# Side-chain changes in a nanobody against a DUF5335 family protein

The nanobody covered a mixed surface on a DUF5335 family protein from Blastocatellia: one face of a helix carrying charged and hydrophobic residues, neighbouring strand residues, and a loop rich in glycine and proline. All structures and binding effects described here, however plausible, were computed rather than measured.

Target sequence, possibly a single domain: MTQKIQKADWADFFNRISQDFLDWETSVQVLGHDSGAQMLSEGLPFNGMTYDNKHGHNSMELNVGFGTDNHQTHNIDEPQEVAFEPNGRGPGGTLDIEDRSGNKTLVSFLHPMPMLVEYVKSEILTIG

Starting nanobody: EVQLVESGGGLVQAGGSLRLSCVASGINVDLYLMAWYRQPPGNERDWVATIWDEIIDYADSVKGRFTVSRDNAKNTLYLQMNSLEPEDTATYYCWDSRNNIWGQGTLVTVSS

The predicted pose of the binder on its target:
Amino acid sequence: MTQKIQKADWADFFNRISQDFLDWETSVQVLGHDSGAQMLSEGLPFNGMTYDNKHGHNSMELNVGFGTDNHQTHNIDEPQEVAFEPNGRGPGGTLDIEDRSGNKTLVSFLHPMPMLVEYVKSEILTIG
Amino acid sequence: EVQLVESGGGLVQAGGSLRLSCVASGINVDLYLMAWYRQPPGNERDWVATIWDEIIDYADSVKGRFTVSRDNAKNTLYLQMNSLEPEDTATYYCWDSRNNIWGQGTLVTVSS
């Protein structure tokens, strides 16, 4: 079920994530080695994610929120492992990124904002 | 104009097999997250399976019995359904997550 993403594929993988989960309702949580779980954001639309490995850099940038309003940028320095765990209950899943310190950033893609939830209920009632 | 057209539904006895097709136009089936859903009679639409790039996921109720695949040359998504049970009776829909587009559905009836 859980899919480890090879480092050689990270750039392409995050391009696909950024394309395919754009505007999905997203939660971001950090599981600290010493500090336990902390929710960084919840219920914000996904804007994209990039991996920068040029010029000696090793970092990832995650963007969530509304473009003119309530926007957040989360940085992950020295990512070591990337895994994706499909939801098993729907089309979404959780991206699990572990950094060199053993901290995990969990990015959960829940569903497209907010039209899928409202639209699916409406379409079920009207599909003849 | 994005359009999804499901086909391949029908009446089948328990233990049987069917292959559903979802022919897409206006998008390429390999570019976006695509999914199969089903709506049992008188019930809500349930998620069945997702294909996204090389990652495929299944609902527990169909895992091991159903297989999603695609043929990019025919721009078609498939759902191979084996070991069918009466509880699999439903109208099956494919879904394009990017454009939030559904097909018209294809009815599968599994008799005991």
């Amino acid at each position: 079920m859980t899919q480890k993403i090879q480092k050689a594929d990270w750039a392409d993988f995050f391009n696909r994530i950024s394309q395919d989960f754009l505007d999905w309702e997203t939660s971001v949580q950090v599981l600290g080695h010493d500090s336990g779980a902390q929710m960084l954001s919840e219920g914000l639309p996904f804007n994209g994610m990039t991996y920068d490995n040029k010029h000696g850099h090793n970092s990832m940038e995650l963007n969530v929120g509304f473009g003119t309003d309530n926007h957040q940028t989360h940085n992950i320095d020295e990512p070591q492992e990337v895994a994706f765990e499909p939801n098993g209950r729907g089309p979404g899943g959780t991206l699990d990124i572990e950094d060199r310190s053993g901290n995990k950033t969990l990015v959960s893609f829940l569903h497209p904002m907010p039209m899928l939830v409202e639209y699916v209920k409406s379409e079920i009632l009207t599909i003849g | 104009e994005v359009q999804l057209v499901e086909s391949g539904g029908g009446l089948v006895q328990a233990g049987g097999s069917l292959r559903l097709s979802c022919v897409a136009s206006g998008i390429n089936v390999d570019l976006y997250l695509m999914a199969w859903y089903r709506q049992p009679p008188g019930n809500e639409r349930d998620w069945v399976a997702t294909i996204w790039d090389e990652i495929i996921d299944y609902a527990d109720s169909v895992k091991g019995r159903f297989t999603v695949s695609r043929d990019n040359a025919k721009n078609t998504l498939y759902l191979q359904m084996n070991s069918l049970e009466p509880e699999d009776t439903a109208t099956y829909y494919c879904w394009d997550s990017r454009n939030n587009i559904w097909g018209q559905g294809t009815l599968v009836t599994v008799s005991s």

Residues are numbered sequentially along each chain, without an antibody scheme. In the starting model, binder W52 in CDR2 packed against target F13, R16, I17, D20, F21 and F84 and hydrogen-bonded to D20. Binder D53 formed a salt bridge with target R16, which also bonded to the backbone of binder D30 and L31. Binder L33, W47, T50 and W95 gathered around target P91, while binder I55 and D57 lay against target F84 and P86, respectively.

Each trial changed the parent, the best design up to that point, and was compared with it.

## Trial 1: D57E

D57E, placed in the starting design, shifted predicted binding very unfavorably. In the parent, this CDR2 aspartate packed on target P86 and hydrogen-bonded to the backbone of G88; the variant could not be placed reliably on the target. Glutamate keeps the charge but adds a methylene, suggesting that reach mattered here. D57 was retained.

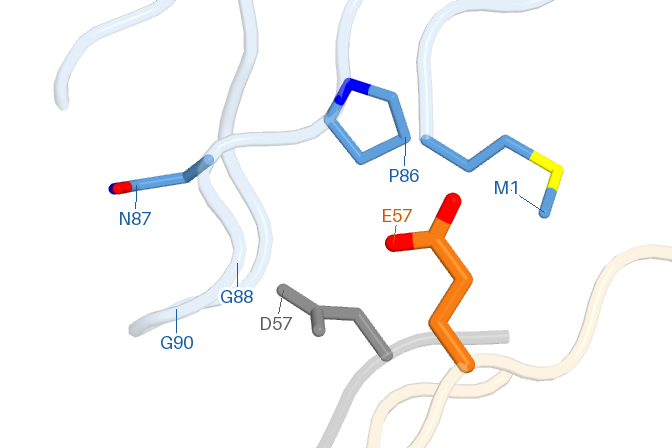
D57E near target P86, N87 and G88, with the old side chain in gray, the new one in orange and target residues in blue. Each close-up shows one of several predicted models, with close polar atoms joined by dashes; only those that persist from model to model count as bonds in the text.

## Trial 2: Y32H+I56L

Introducing Y32H+I56L gave tighter predicted binding. In CDR1, Y32 had grazed target R16, Q19 and D20, whereas H32 grazed only D20. Position 56 in CDR2 made no persistent contact with either side chain.

Elsewhere, binder L33 gained packing on target D20, S97 bonded to the D20 backbone and R98 bonded to target Q19, while binder L31 lost its backbone bond to R16. The benefit may have come from this resettling against the helix, but neither change could be credited alone. Both were carried forward.

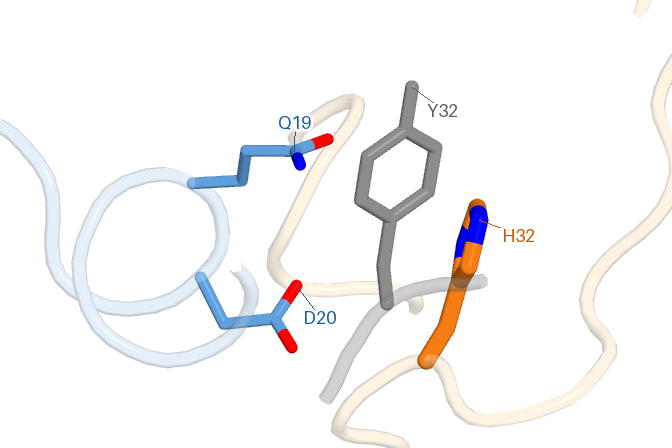
Y32H beside target Q19 and D20.

## Trial 3: S97R

With S97R, the complex was predicted to be much less stable. The CDR3 serine had hydrogen-bonded to the backbone of target D20, and the variant gave no dependable binding geometry. Although arginine complements aspartate in charge, it may have been too large for a site so close to the target backbone. S97 stayed.

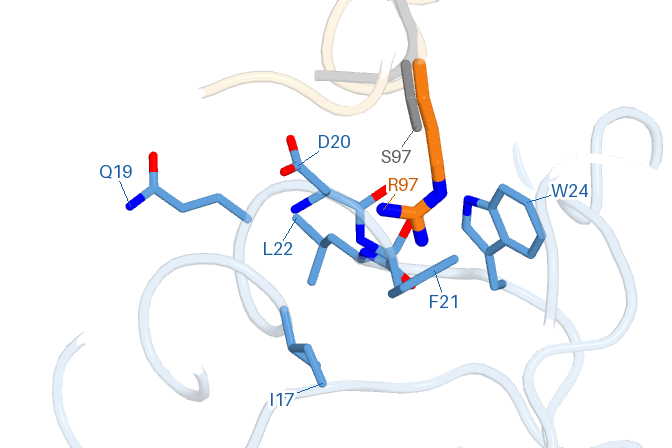
S97R, laid onto the parent's pose, near target Q19, D20, F21 and W24.

## Trial 4: W52N

After W52N, the modelled binder held the target far more loosely than the parent did. The tryptophan had packed on target F13, R16, I17, F21 and F84 and bonded to D20; with asparagine, the binder's position became uncertain. An amide can donate a hydrogen bond, but presumably could not replace the indole's broad nonpolar surface. The change was discarded.

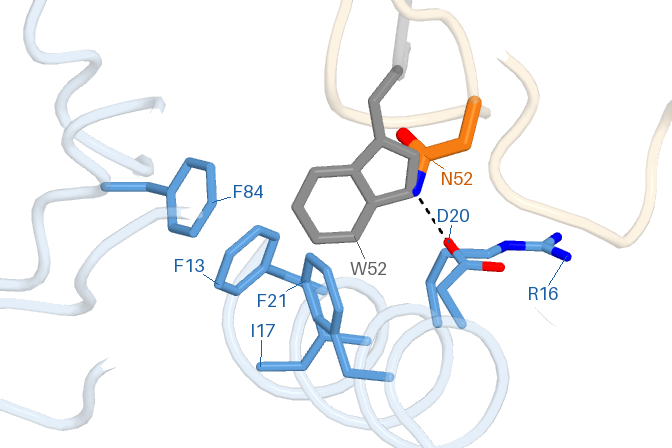
W52N among target F13, R16, I17, D20, F21 and F84.

## Trial 5: L56R

The L56R variant was predicted to be less able to bind the target. Neither leucine nor arginine made lasting contact from this CDR2 position, so the contacts did not explain the decline. An indirect effect on the loop was possible. L56 was kept.

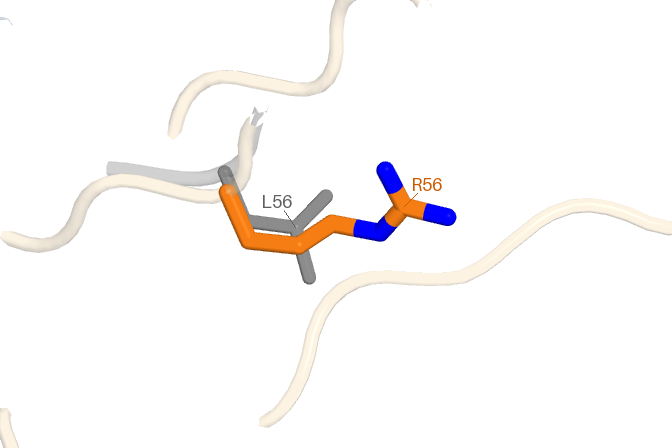
L56R, with no target residue close enough to be drawn.

## Trial 6: T50V+D53Y

Placing T50V+D53Y in the parent moved predicted binding sharply for the worse. In CDR2, T50 had packed on target P91 and D53 had paired with target R16, but no trustworthy complex emerged for the variant. Valine removed a hydroxyl, while tyrosine replaced a small charged group with a bulky ring. Their effects could not be separated, and neither was kept.

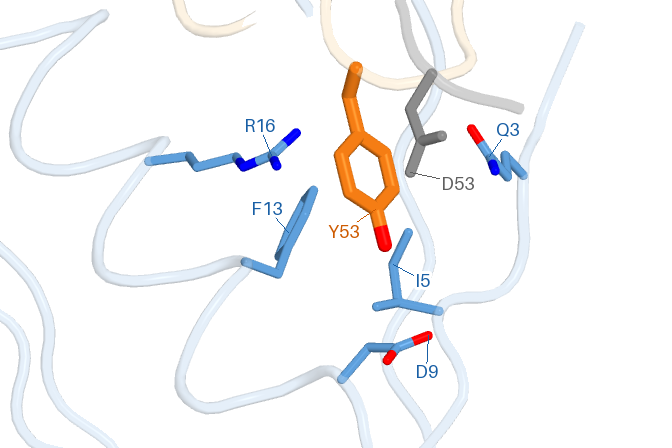
D53Y near target Q3, I5, D9, F13 and R16.

## Trial 7: D53I

When D53I was introduced, predicted binding tightened. The salt bridge to target R16 gave way to packing on both F13 and R16. The backbones of binder D30 and L31 also regained bonds to R16, while binder S97 lost its bond to target D20.

An exposed salt bridge often contributes little because water competes for both charges. Covering a phenyl ring and the aliphatic stem of arginine was probably worth more. This variant became the parent.

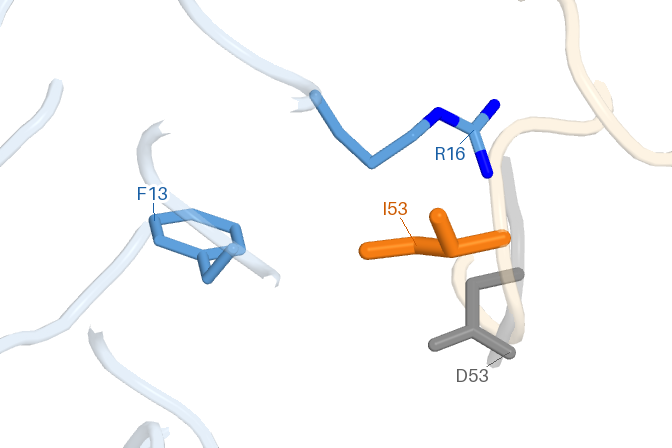
D53I beside target F13 and R16.

## Trial 8: Y58D

Once the binder acquired Y58D, the modelled complex was far less stable. Both side chains at this CDR2 position only brushed target G88, leaving the loss unexplained by direct contacts. The tyrosine ring may have supported the binder's own structure beside D57, or a second adjacent negative charge may have been unfavorable. Y58 remained.

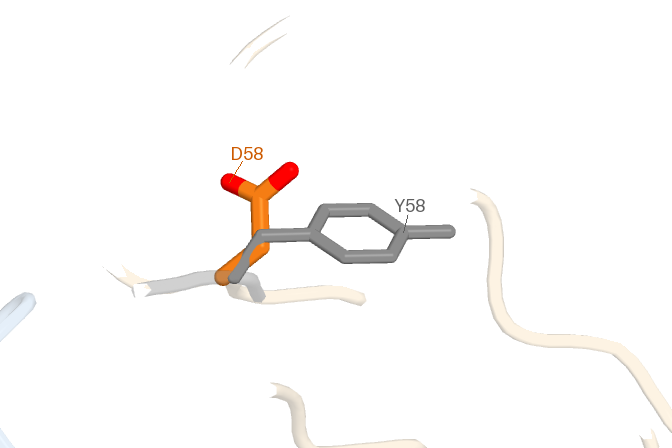
Y58D, with no target residue near enough to be shown.

## Trial 9: I53V

After I53V, the binder's predicted hold was looser than the parent's. Valine still packed on target R16 but no longer reached F13. Since the side chains differ by only one carbon, this supported the inference that reaching F13 contributed to the advantage of isoleucine, which was retained.

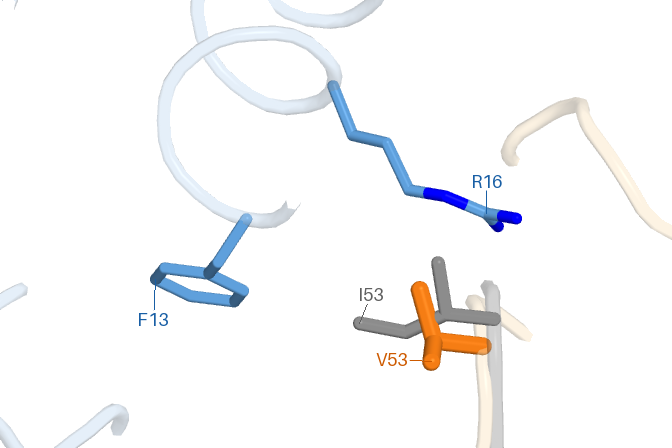
I53V beside target F13 and R16.

## Trial 10: L33G

L33G was predicted to leave the binder much less able to bind. This CDR1 position kept its backbone bond to target D20 but lost its packing on D20 and F21. Binder W52 also lost its packing on target F13 and I17 and its bond to D20, although binder Y37 gained contact with target P91. The leucine therefore seemed both to cover the target and to help seat W52. It was kept.

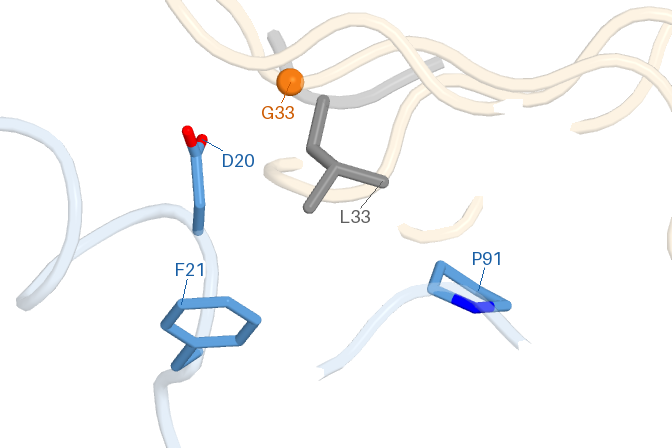
L33G near target D20, F21 and P91.

## Trial 11: T50I

In the parent, T50I produced a large unfavorable shift in predicted binding. Threonine had packed on target P91, whereas the isoleucine variant had no well-defined placement. A nonpolar group would ordinarily suit proline, so the extra bulk or the missing hydroxyl may have been responsible. The change was dropped.

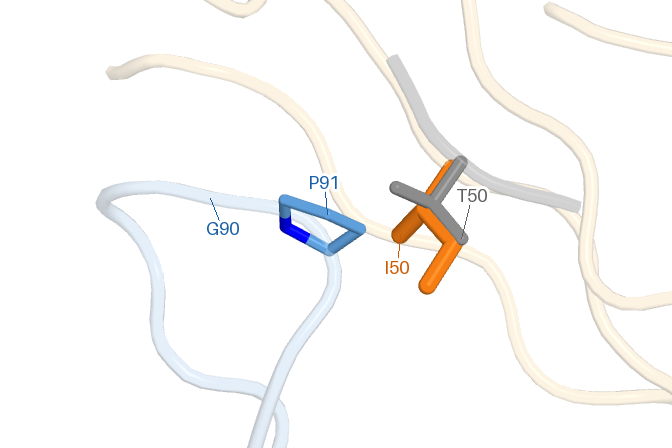
T50I beside target G90 and P91.

## Trial 12: D30N

Introducing D30N left predicted binding about steady. The backbone bond from this CDR1 position to target R16 faded to a marginal contact, suggesting that neither that bond nor the negative charge was essential. With no clear gain, D30 stayed.

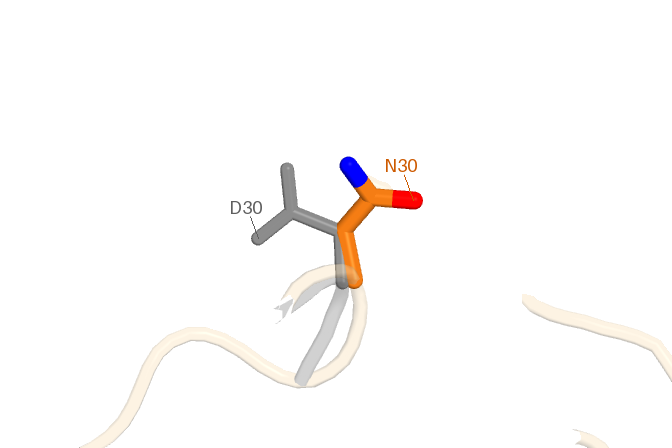
D30N, with no target residue within drawing range.

## Trial 13: R98T

With R98T, the complex was expected to be about as stable as before. The CDR3 arginine had packed on and bonded to target Q19 and formed a salt bridge with D20, but also lay near the like charge of target R16. Threonine merely skimmed D20, and binder L33 lost its packing on that residue. Relief of repulsion may have offset the lost contacts. R98 was retained.

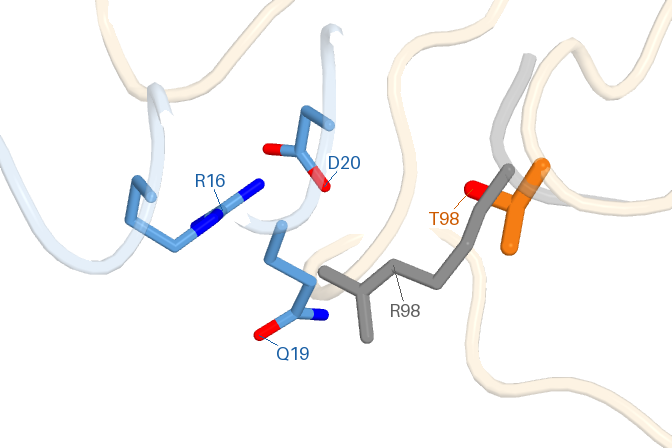
R98T near target R16, Q19 and D20.

## Trial 14: L31I

After L31I, the modelled binder held the target more loosely than the parent did. The backbone bond from this CDR1 position to target R16 disappeared, leaving only glancing contact with R16 and D20. Isoleucine branches next to the backbone and may have restricted the loop's shape, though the contacts did not establish a cause. The change was discarded.

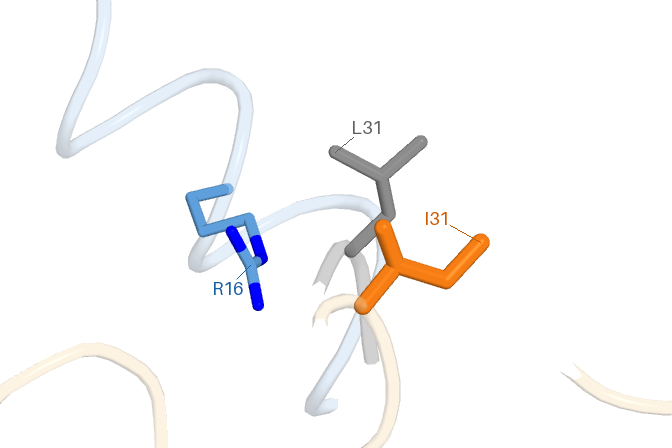
L31I beside target R16.

## Trial 15: H32Q+T50I

The H32Q+T50I variant was predicted to be far less able to bind. H32 had lightly touched target R16 and D20 and T50 had packed on target P91, but the variant's arrangement on the target was unresolved. T50I alone had behaved similarly, so it could account for the result, and the effect of H32Q remained unknown. Neither was carried forward.

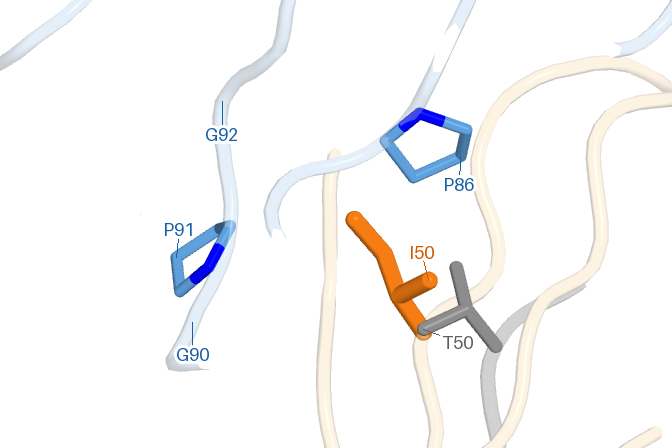
T50I near target P86, G90, P91 and G92.

## Trial 16: W52D

W52D, placed in the parent, shifted predicted binding strongly downward. Aspartate packed on and formed a salt bridge with target R16, but lost the packing on F13, I17, F21 and F84 and brought a like charge close to D20. Binder E54 gained contact with target I5 and F13 while approaching the negative D9, and binder I55 left target Q3. As with asparagine, a small polar group appeared unable to replace the ring. W52 stayed.

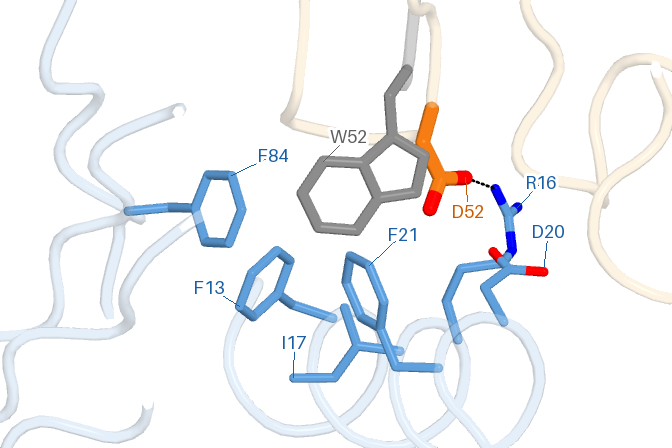
W52D among target F13, R16, I17, D20, F21 and F84.

## Trial 17: D57E

Introducing D57E into the current parent gave much looser predicted binding. Glutamate still packed on target P86 but bonded to the backbone of target M1 instead of G88. Binder R70 came close to the like-charged target R16, and binder L31 lost its backbone bond to R16. Together with trial 1, this suggested that the shorter aspartate better matched the target loop. It was retained.

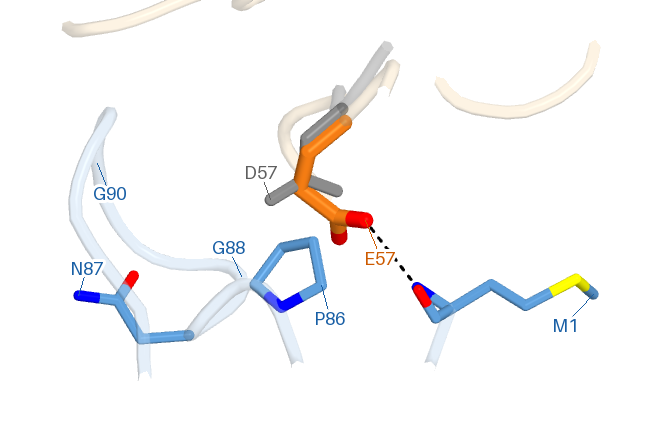
D57E near target M1, P86, N87, G88 and G90.

## Trial 18: L31Q

When the binder acquired L31Q, the predicted complex became more stable. Glutamine lost the backbone bond to target R16 and only grazed R16 and D20. Isoleucine had done the same with the opposite outcome, so these contacts explained neither result. A flexible polar side chain may better suit this charged edge of the interface. The change was kept.

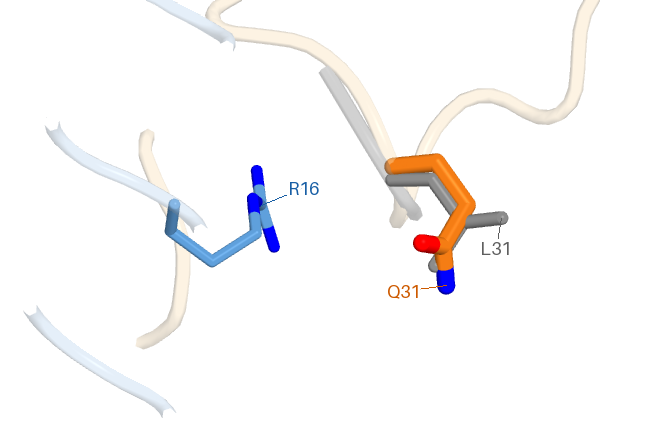
L31Q beside target R16.

## Final design

The best design carried L31Q+Y32H+D53I+I56L. It was predicted to bind far better than the starting nanobody, and its interface was modelled with confidence.

Final nanobody: EVQLVESGGGLVQAGGSLRLSCVASGINVDQHLMAWYRQPPGNERDWVATIWIEILDYADSVKGRFTVSRDNAKNTLYLQMNSLEPEDTATYYCWDSRNNIWGQGTLVTVSS

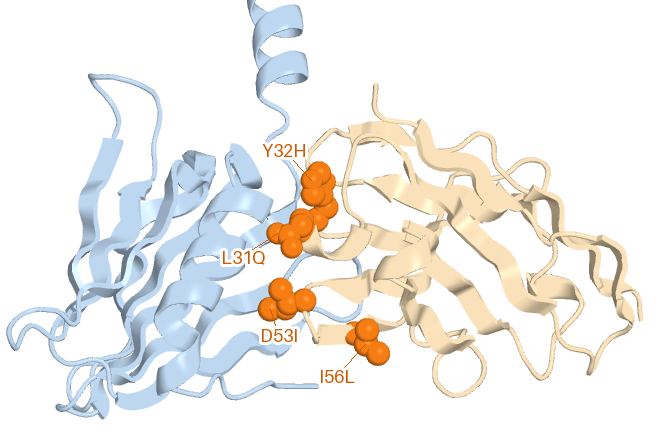
The final complex, with the target in pale blue, the binder in pale orange and the side chains that differ from the start as orange spheres.

## What the target wants from a binder

The predictions favored hydrophobic coverage of the target helix. Binder position 52 called for tryptophan's large ring against target F13, I17, F21 and F84, with a hydrogen bond to D20. Leucine at 33 covered target D20 and F21, and isoleucine at 53, reaching both F13 and R16, was preferred to valine or a salt-bridging aspartate.

At the target loop, the predictions favored a close fit: threonine at binder position 50 against P91, and aspartate at 57 bonded to the G88 backbone. Binder W47, I55 and W95 supplied further packing but were never varied. At the edge, glutamine was preferred at 31, while positions 30 and 98 each tolerated a neutral polar replacement.

The predictions argued against shrinking binder residues 33, 52 or 53, and against longer side chains at 50, 57 or 97. They also disfavored isoleucine at 31, arginine at 56 and aspartate at 58, so positions with little direct contact could not be assumed free to change.